Substitutions in a nanobody against a bacterial RNA polymerase alpha C-terminal domain-containing protein

Target sequence: MSIRTCDRGHTYEKKSDCPTCPICEKERKPERGFLSTLSAPARRALENQGVHSLEELSAYSEKEILKLHGLGKSSIPKLRAALGEKGLTFKD

Starting nanobody (VHH) sequence: QVQLVQSGGGLVQAGGSLRLSCAASVRIFNHYDFGWYRQAPGKQRELVADINPFSDTNYADSGKGRFTISRDNAKNTVYLQMNRLKPEDTAVYYCHAKSRISPSEEAWGQGTQVTVSS

Structure prediction before any mutation:
Amino acid sequence: MSIRTCDRGHTYEKKSDCPTCPICEKERKPERGFLSTLSAPARRALENQGVHSLEELSAYSEKEILKLHGLGKSSIPKLRAALGEKGLTFKD
Amino acid sequence: QVQLVQSGGGLVQAGGSLRLSCAASVRIFNHYDFGWYRQAPGKQRELVADINPFSDTNYADSGKGRFTISRDNAKNTVYLQMNRLKPEDTAVYYCHAKSRISPSEEAWGQGTQVTVSS
């Protein structure tokens, strides 16, 4: 049994045959829906930046998100609404 | 905890160039703000340049126009290109990293000496 650190910085005990970080799985499930509402280029832009949750998204400002290749102004209202549903906002 | 390993310093004549490198031991490099700082003897450590996850940069006046910070997300490495070096650029240079997701996660590199002779 060993302690692992996942790609997002979570630490957990690895059990045999555990393929993914259980903390990321728990946090990711309710937030995978917002990524699925985006165009493929916009989804890929966020995933390539390492943004897989609304909490991670809230660490960035709207101005910063608009710099990602594949993310245009039309995506911002959708993302803002998704953040608002969870009581989050873009970073100032 | 993120670890930063620096390279690229040394002795150079005035007017010369050096490139400093800072390799980060992080899996999610893209969530980090990085910076270069320097400290000359008897002075406080001061910011030279910083770069956010989206490659937006900020430069201190002392190096503006001569220094360029950049990041290579594929190699988990941050660079400081220093051109037209002056004797007053002589200092120990430190790279710095801070996570946006876990703001208490912060690290400094070991430091590298840059000496610019006249």

The target was a bacterial RNA polymerase alpha subunit C-terminal domain-containing protein, possibly just one domain of it. Numbering ran sequentially along each chain, with no antibody scheme. Nothing was measured experimentally: all structures and binding effects were computational predictions.

The site spanned helices and loops of the target. In the binder's CDR1, the N30 backbone hydrogen-bonded to target Q49, while H31 rested on target G50 and hydrogen-bonded to Y60. In CDR2, N52 hydrogen-bonded to target E64, F54 lay against target Q49, Y60, E64, K67 and L68, and D56 formed a salt bridge with target K67. In CDR3, I101 touched target E56, and R100 hydrogen-bonded to the target's A59 backbone and paired with its E64, close to its positively charged K91.

The first mutant combined H to D at position 31 with I to S at position 101. These substitutions rendered the binder less potent in the prediction. No reliable placement was found for it. Aspartate removed the ring that had met target G50 and Y60, and serine offered little nonpolar surface to target E56. Either loss could have mattered, and the starting design was kept.

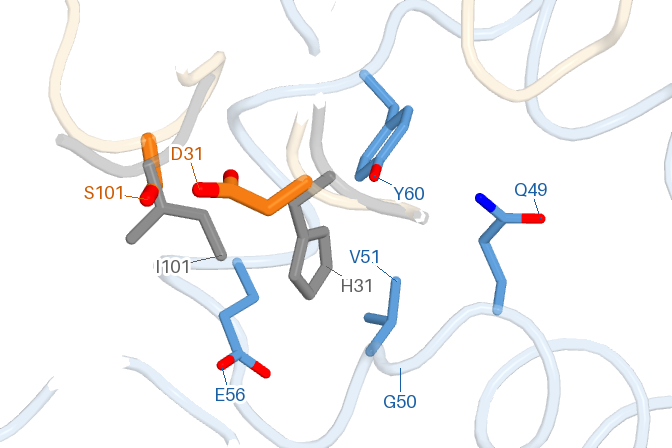
H31D and I101S laid onto the earlier pose near target Q49, G50, V51, E56 and Y60, with old side chains gray, new ones orange and target residues blue. The close-ups each come from a single predicted structure, whose polar contacts are dashed; the discussion ignores those that don't recur across predictions.

Within the binder, R to H at position 27 plus R to F at position 100 decreased the predicted affinity. The bound arrangement became uncertain. Binder R27 had made no lasting contact, so suspicion fell on position 100, where phenylalanine could supply neither the charge for target E64 nor the hydrogen bond to A59.

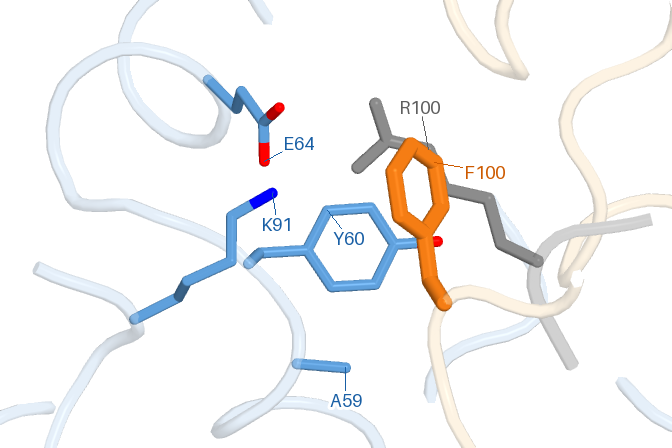
R100F with target A59, Y60, E64 and K91.

With F to V at position 54 introduced, the computed affinity rose. Valine still touched target Y60, E64, K67 and L68, giving up only Q49. The binder's P53 backbone gained a hydrogen bond to that glutamine, and its R100 settled against target K91. The smaller side chain may have let CDR2 sit more snugly. This became the best design so far.

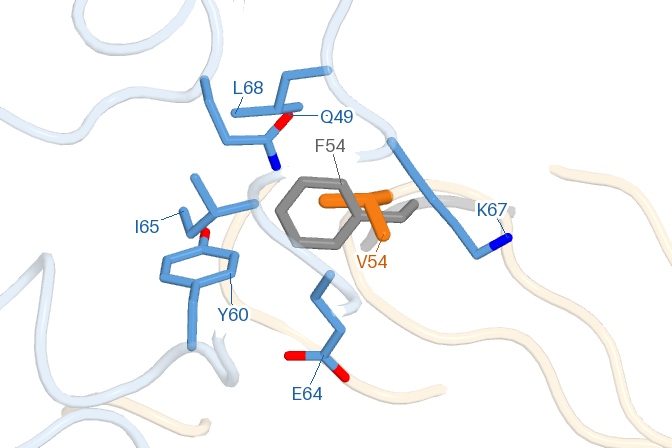
F54V with target Q49, Y60, E64, I65, K67 and L68.

When I to V at position 101 was tried, predicted binding stayed put. Valine leaned on target E56 as isoleucine had, suggesting that the extra carbon added little. The substitution was not carried forward.

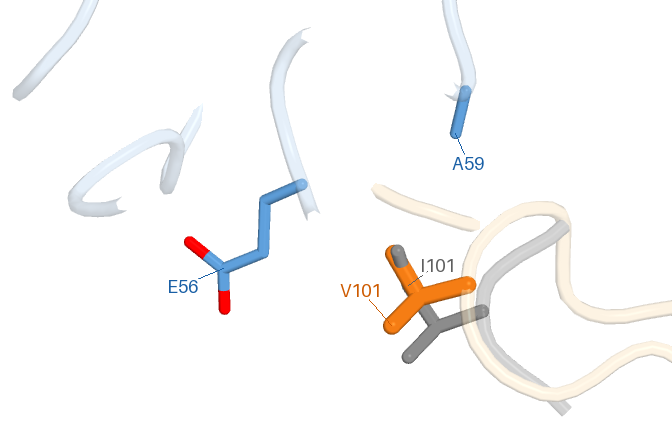
I101V with target E56 and A59.

For R to K at position 100, the prediction was much looser binding than with the best design so far. The mutant had no dependable bound position, although the charge was preserved. Arginine's broad guanidinium group can donate hydrogen bonds in several directions, and the shorter lysine probably could not serve both target E64 and the A59 backbone. Arginine stayed.

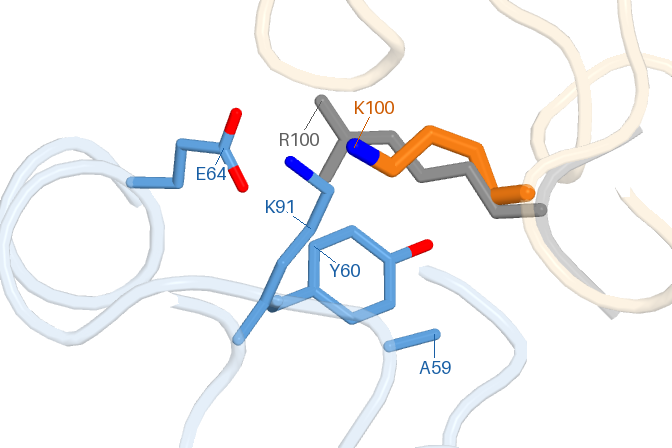
R100K laid onto the earlier pose near target A59, Y60, E64 and K91.

D to E at position 56 and R to H at position 100 strongly disfavored binding in the model. The complex could not be placed with confidence. Binder D56 had by then only grazed target K67, and glutamate kept its charge. The likelier cause was histidine, short and mostly neutral, replacing arginine opposite target E64. Both substitutions were dropped.

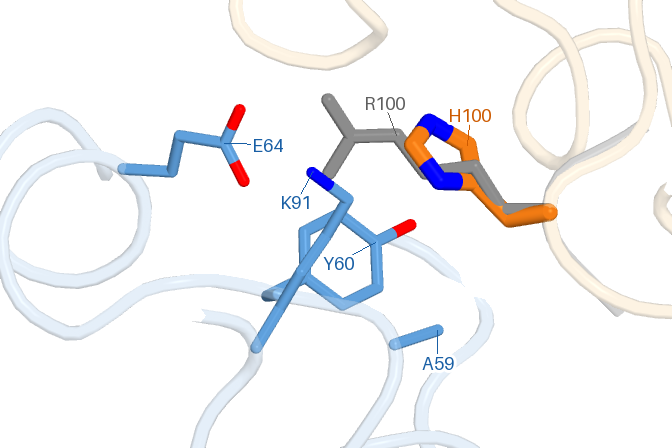
R100H laid onto the earlier pose near target A59, Y60, E64 and K91.

P to H at position 53 with I to E at position 101 rendered the binder far less potent, as predicted. No convincing complex emerged. Binder P53 had rested on target Y60 and bonded to Q49 through its backbone, a fit histidine might have disturbed. Glutamate would also have brought a negative charge up to target E56. The effects could not be separated, and neither was kept.

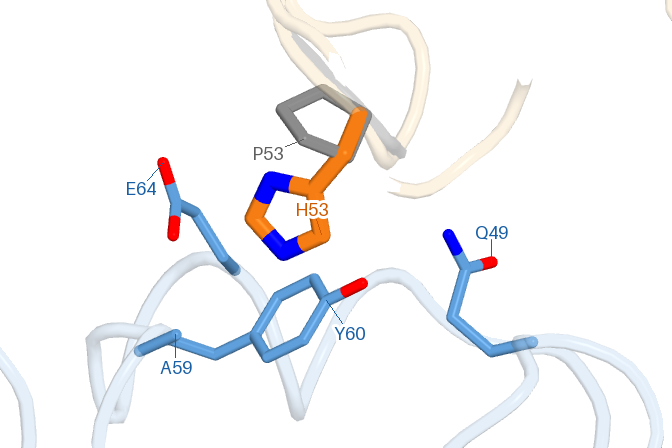
P53H laid onto the earlier pose near target Q49, A59, Y60 and E64.

Within CDR1, I to G at position 28 plus Y to F at position 32 increased the computed affinity. Neither position held a steady target contact before or after, and binder N30 actually lost hydrogen bonds to the target's N48 backbone and Y60. The contacts did not explain the gain, though a change in loop shape was possible. The pair entered the best design so far.

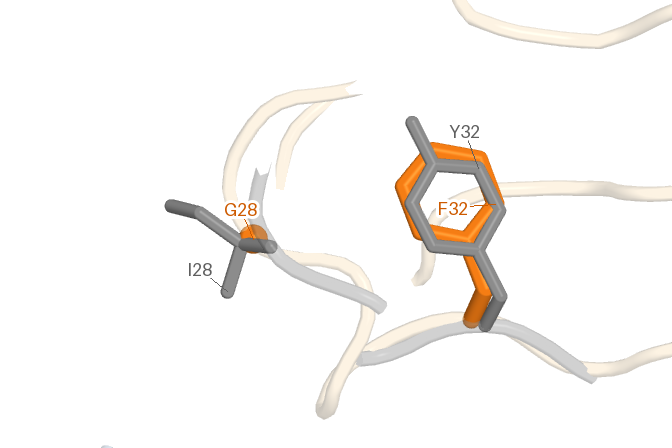
I28G and Y32F, with no target residue close enough to be drawn.

With V to F at position 54 and I to V at position 101 introduced, the predicted affinity fell sharply. Phenylalanine touched the same target residues as valine had, and binder V101 reached target Y60 as well as E56. Binder H31 gained contact with target Q49, and binder R100 with Y60. However, H31 lost target V51 and its hydrogen bond to Y60, and binder N30 lost its bond to the Q49 backbone. Since V101 alone had been neutral, the bulky ring had probably unsettled CDR1. The mutant was discarded.

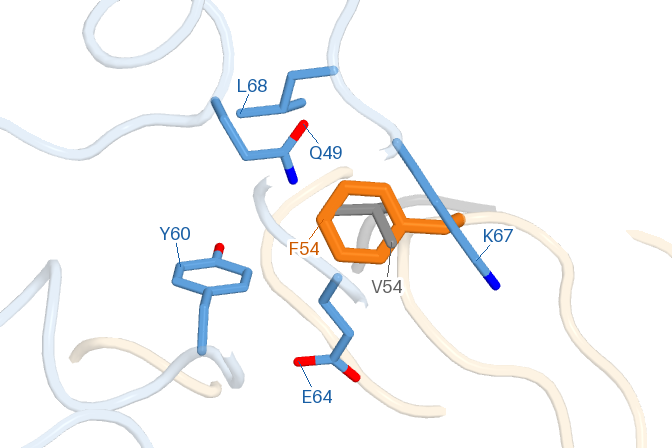
V54F with target Q49, Y60, E64, K67 and L68.

When H to Y at position 31 was paired with R to Y at position 100, modelled binding went down steeply. No trustworthy binding mode remained. Binder H31 had nestled against target G50, V51 and Y60, hydrogen-bonding to the G50 backbone and Y60, and a larger ring may not have fitted. Tyrosine at 100 also removed the charge facing target E64, which alone might have explained the result. Neither was retained.

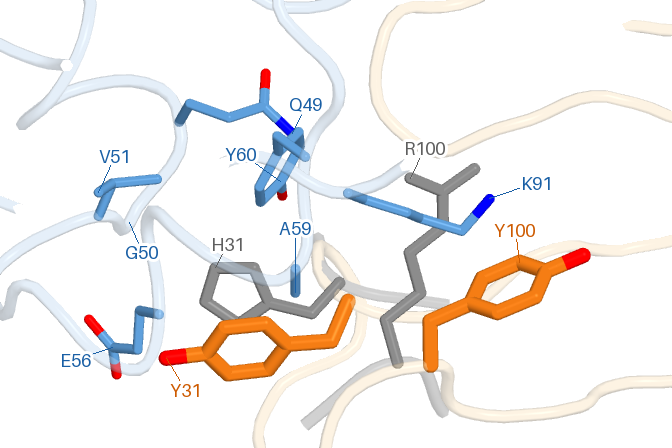
H31Y and R100Y laid onto the earlier pose near target Q49, G50, V51, E56, A59, Y60 and K91.

For N to T at position 52 with I to V at position 101, the prediction was tighter binding. Binder T52 only brushed target E64, where asparagine had hydrogen-bonded. Binder V101 stayed on target E56, while V54 drew away from target K67 and L68. These contacts offered no reason for the improvement. The earlier neutral result for V101 hinted at threonine, but it was never tried alone. Both were carried into the best design so far.

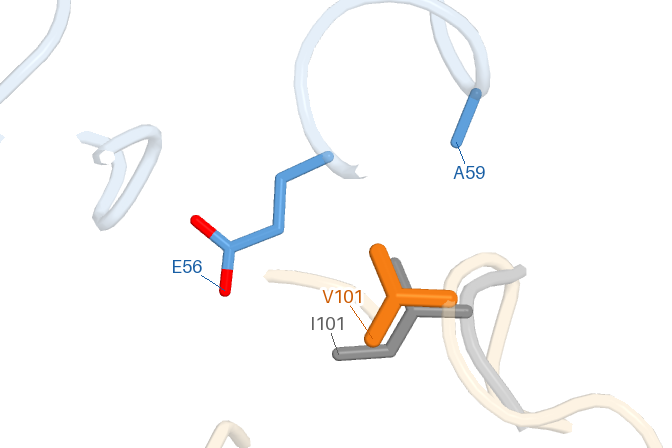
I101V with target E56 and A59.

P to L at position 53 and V to I at position 101 disfavored predicted binding. Leucine kept the backbone bond to target Q49 and the contact with Y60, and isoleucine still met target E56. Binder R100, though, no longer lay against target A59 and moved away from K91. Giving up proline's rigidity may have shifted the fit, although isoleucine could have contributed. The mutant was set aside.

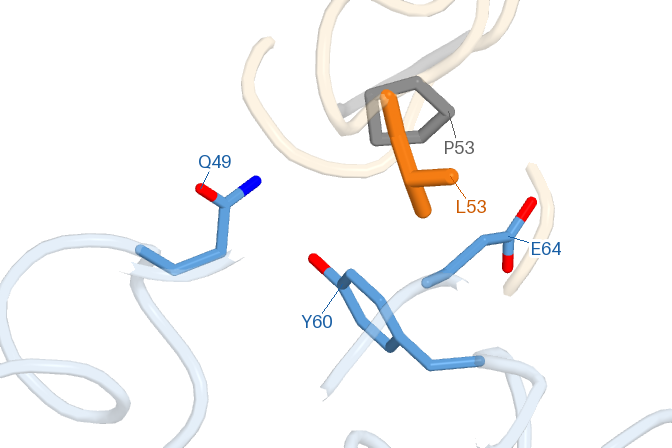
P53L with target Q49, Y60 and E64.

N to S at position 30 with E to D at position 105 left the binder neither more nor less potent in the model. Binder N30 had been bonded to target Q49 and, once again, to the N48 backbone. Serine lost N48 but kept the Q49 bond and added others to target Y60 and the Q49 backbone, apparently an even trade. Binder position 105 had no stable contact either way. The best design so far was unchanged.

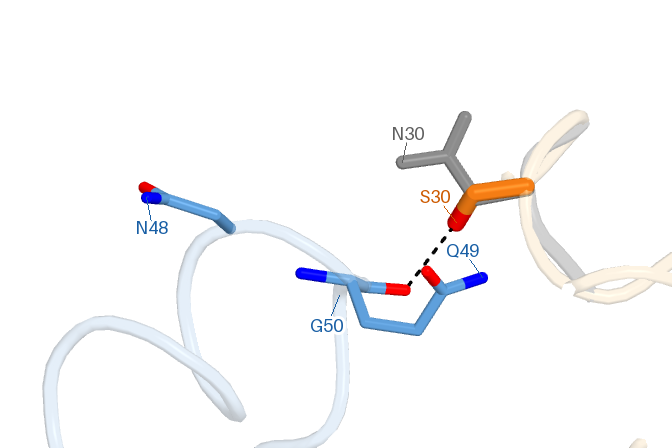
N30S with target N48, Q49 and G50.

Within CDR3, R to Y at position 100 plus V to A at position 101 greatly decreased the expected affinity. The binder's placement was again unresolved. Tyrosine could not replace the salt bridge to target E64, and alanine left less side chain to cover target E56. Earlier results made the missing arginine the main suspect, and both substitutions were dropped.

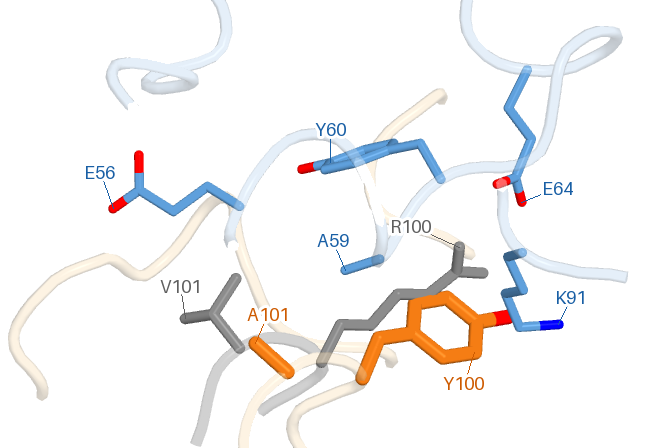
R100Y and V101A laid onto the earlier pose near target E56, A59, Y60, E64 and K91.

With P to V at position 53 and V to G at position 54 introduced, the computed affinity fell a long way. No credible complex was obtained. Glycine removed the side chain that had lain on target Y60 and E64, and together the substitutions probably loosened the turn that presented a backbone bond to target Q49. Neither was kept.

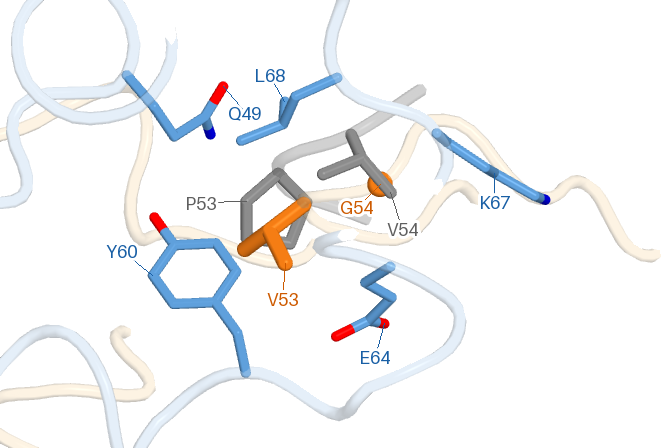
P53V and V54G laid onto the earlier pose near target Q49, Y60, E64, K67 and L68.

When R to L at position 100 was tried alone, predicted binding went down heavily. The mutant lacked a well-defined position on the target. Leucine removed the like-charge pairing with target K91, but also the means to bond with E64 and the A59 backbone. Those polar interactions seemed to matter much more than any repulsion, so arginine remained.

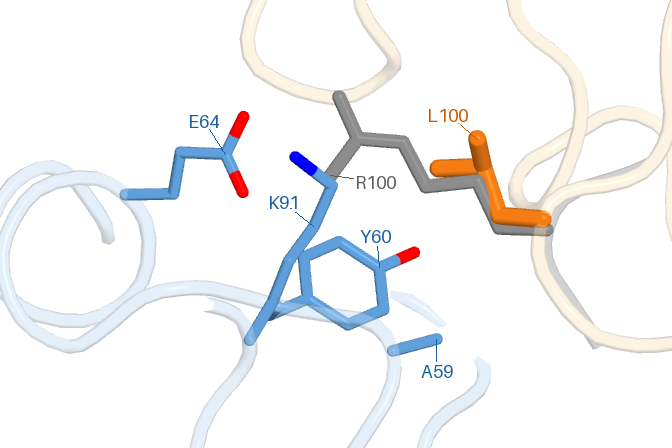
R100L laid onto the earlier pose near target A59, Y60, E64 and K91.

For G to N at position 28 with V to F at position 54, the prediction was much looser binding. Binder position 28 still had no steady contact. Phenylalanine reached beyond target Y60 and E64 to Q49, K67 and L68, but binder H31 lost its hold on target V51 and Y60. This echoed the previous return to phenylalanine and suggested that the ring's wider footprint came at CDR1's expense, though N28 could have played a part. The mutant was not kept.

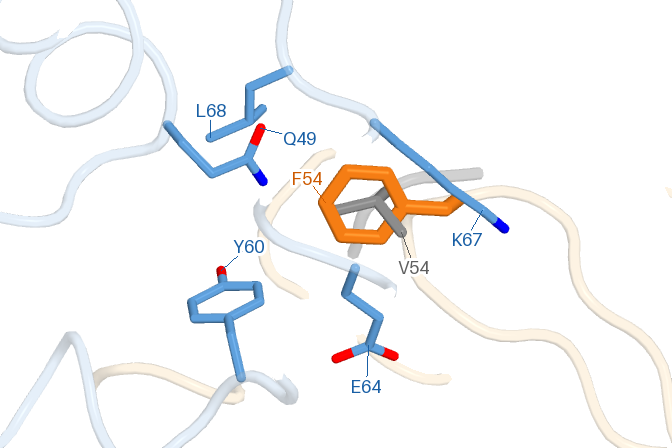
V54F with target Q49, Y60, E64, K67 and L68.

The best design overall carried I to G at position 28, Y to F at 32, N to T at 52, F to V at 54 and I to V at 101. It was predicted to bind far better than the start, with moderate confidence in its interface.

Final sequence: QVQLVQSGGGLVQAGGSLRLSCAASVRGFNHFDFGWYRQAPGKQRELVADITPVSDTNYADSGKGRFTISRDNAKNTVYLQMNRLKPEDTAVYYCHAKSRVSPSEEAWGQGTQVTVSS

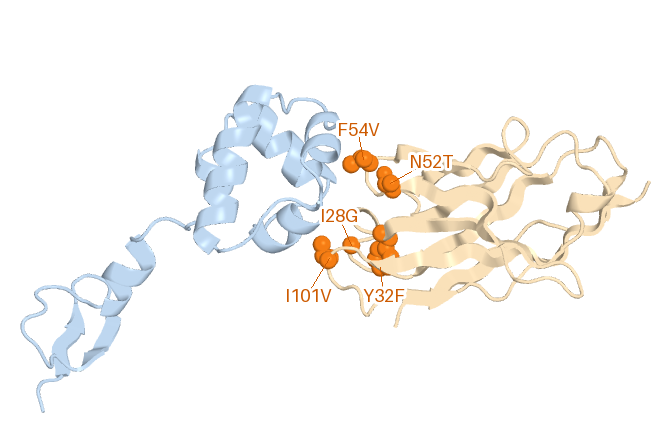
The whole final complex, with the target pale blue, the binder pale orange and side chains that differ from the start as orange spheres.

Above all, the predictions favored arginine at binder position 100, bridging target E64 and the A59 backbone. Every replacement fared worse, including lysine and leucine alone. They also favored a compact nonpolar side chain at binder 54, against target Y60 and E64: valine outperformed phenylalanine despite touching less of the target.

The favored design kept H31 against target G50, V51 and Y60, P53 against target Q49 and Y60, and D56 paired with target K67, although these binder positions were only varied alongside others. Binder 30 accepted a small polar residue, asparagine or serine, near target Q49. Binder 101 accepted valine or isoleucine against target E56. G28 with F32, and T52 with V101, were favored as pairs for reasons the contacts did not reveal.

The changes to avoid were removing the arginine and restoring the ring at 54. On weaker evidence from paired substitutions, the predictions also argued against replacing H31 or P53, glycine at 54, and a very small or acidic side chain at 101.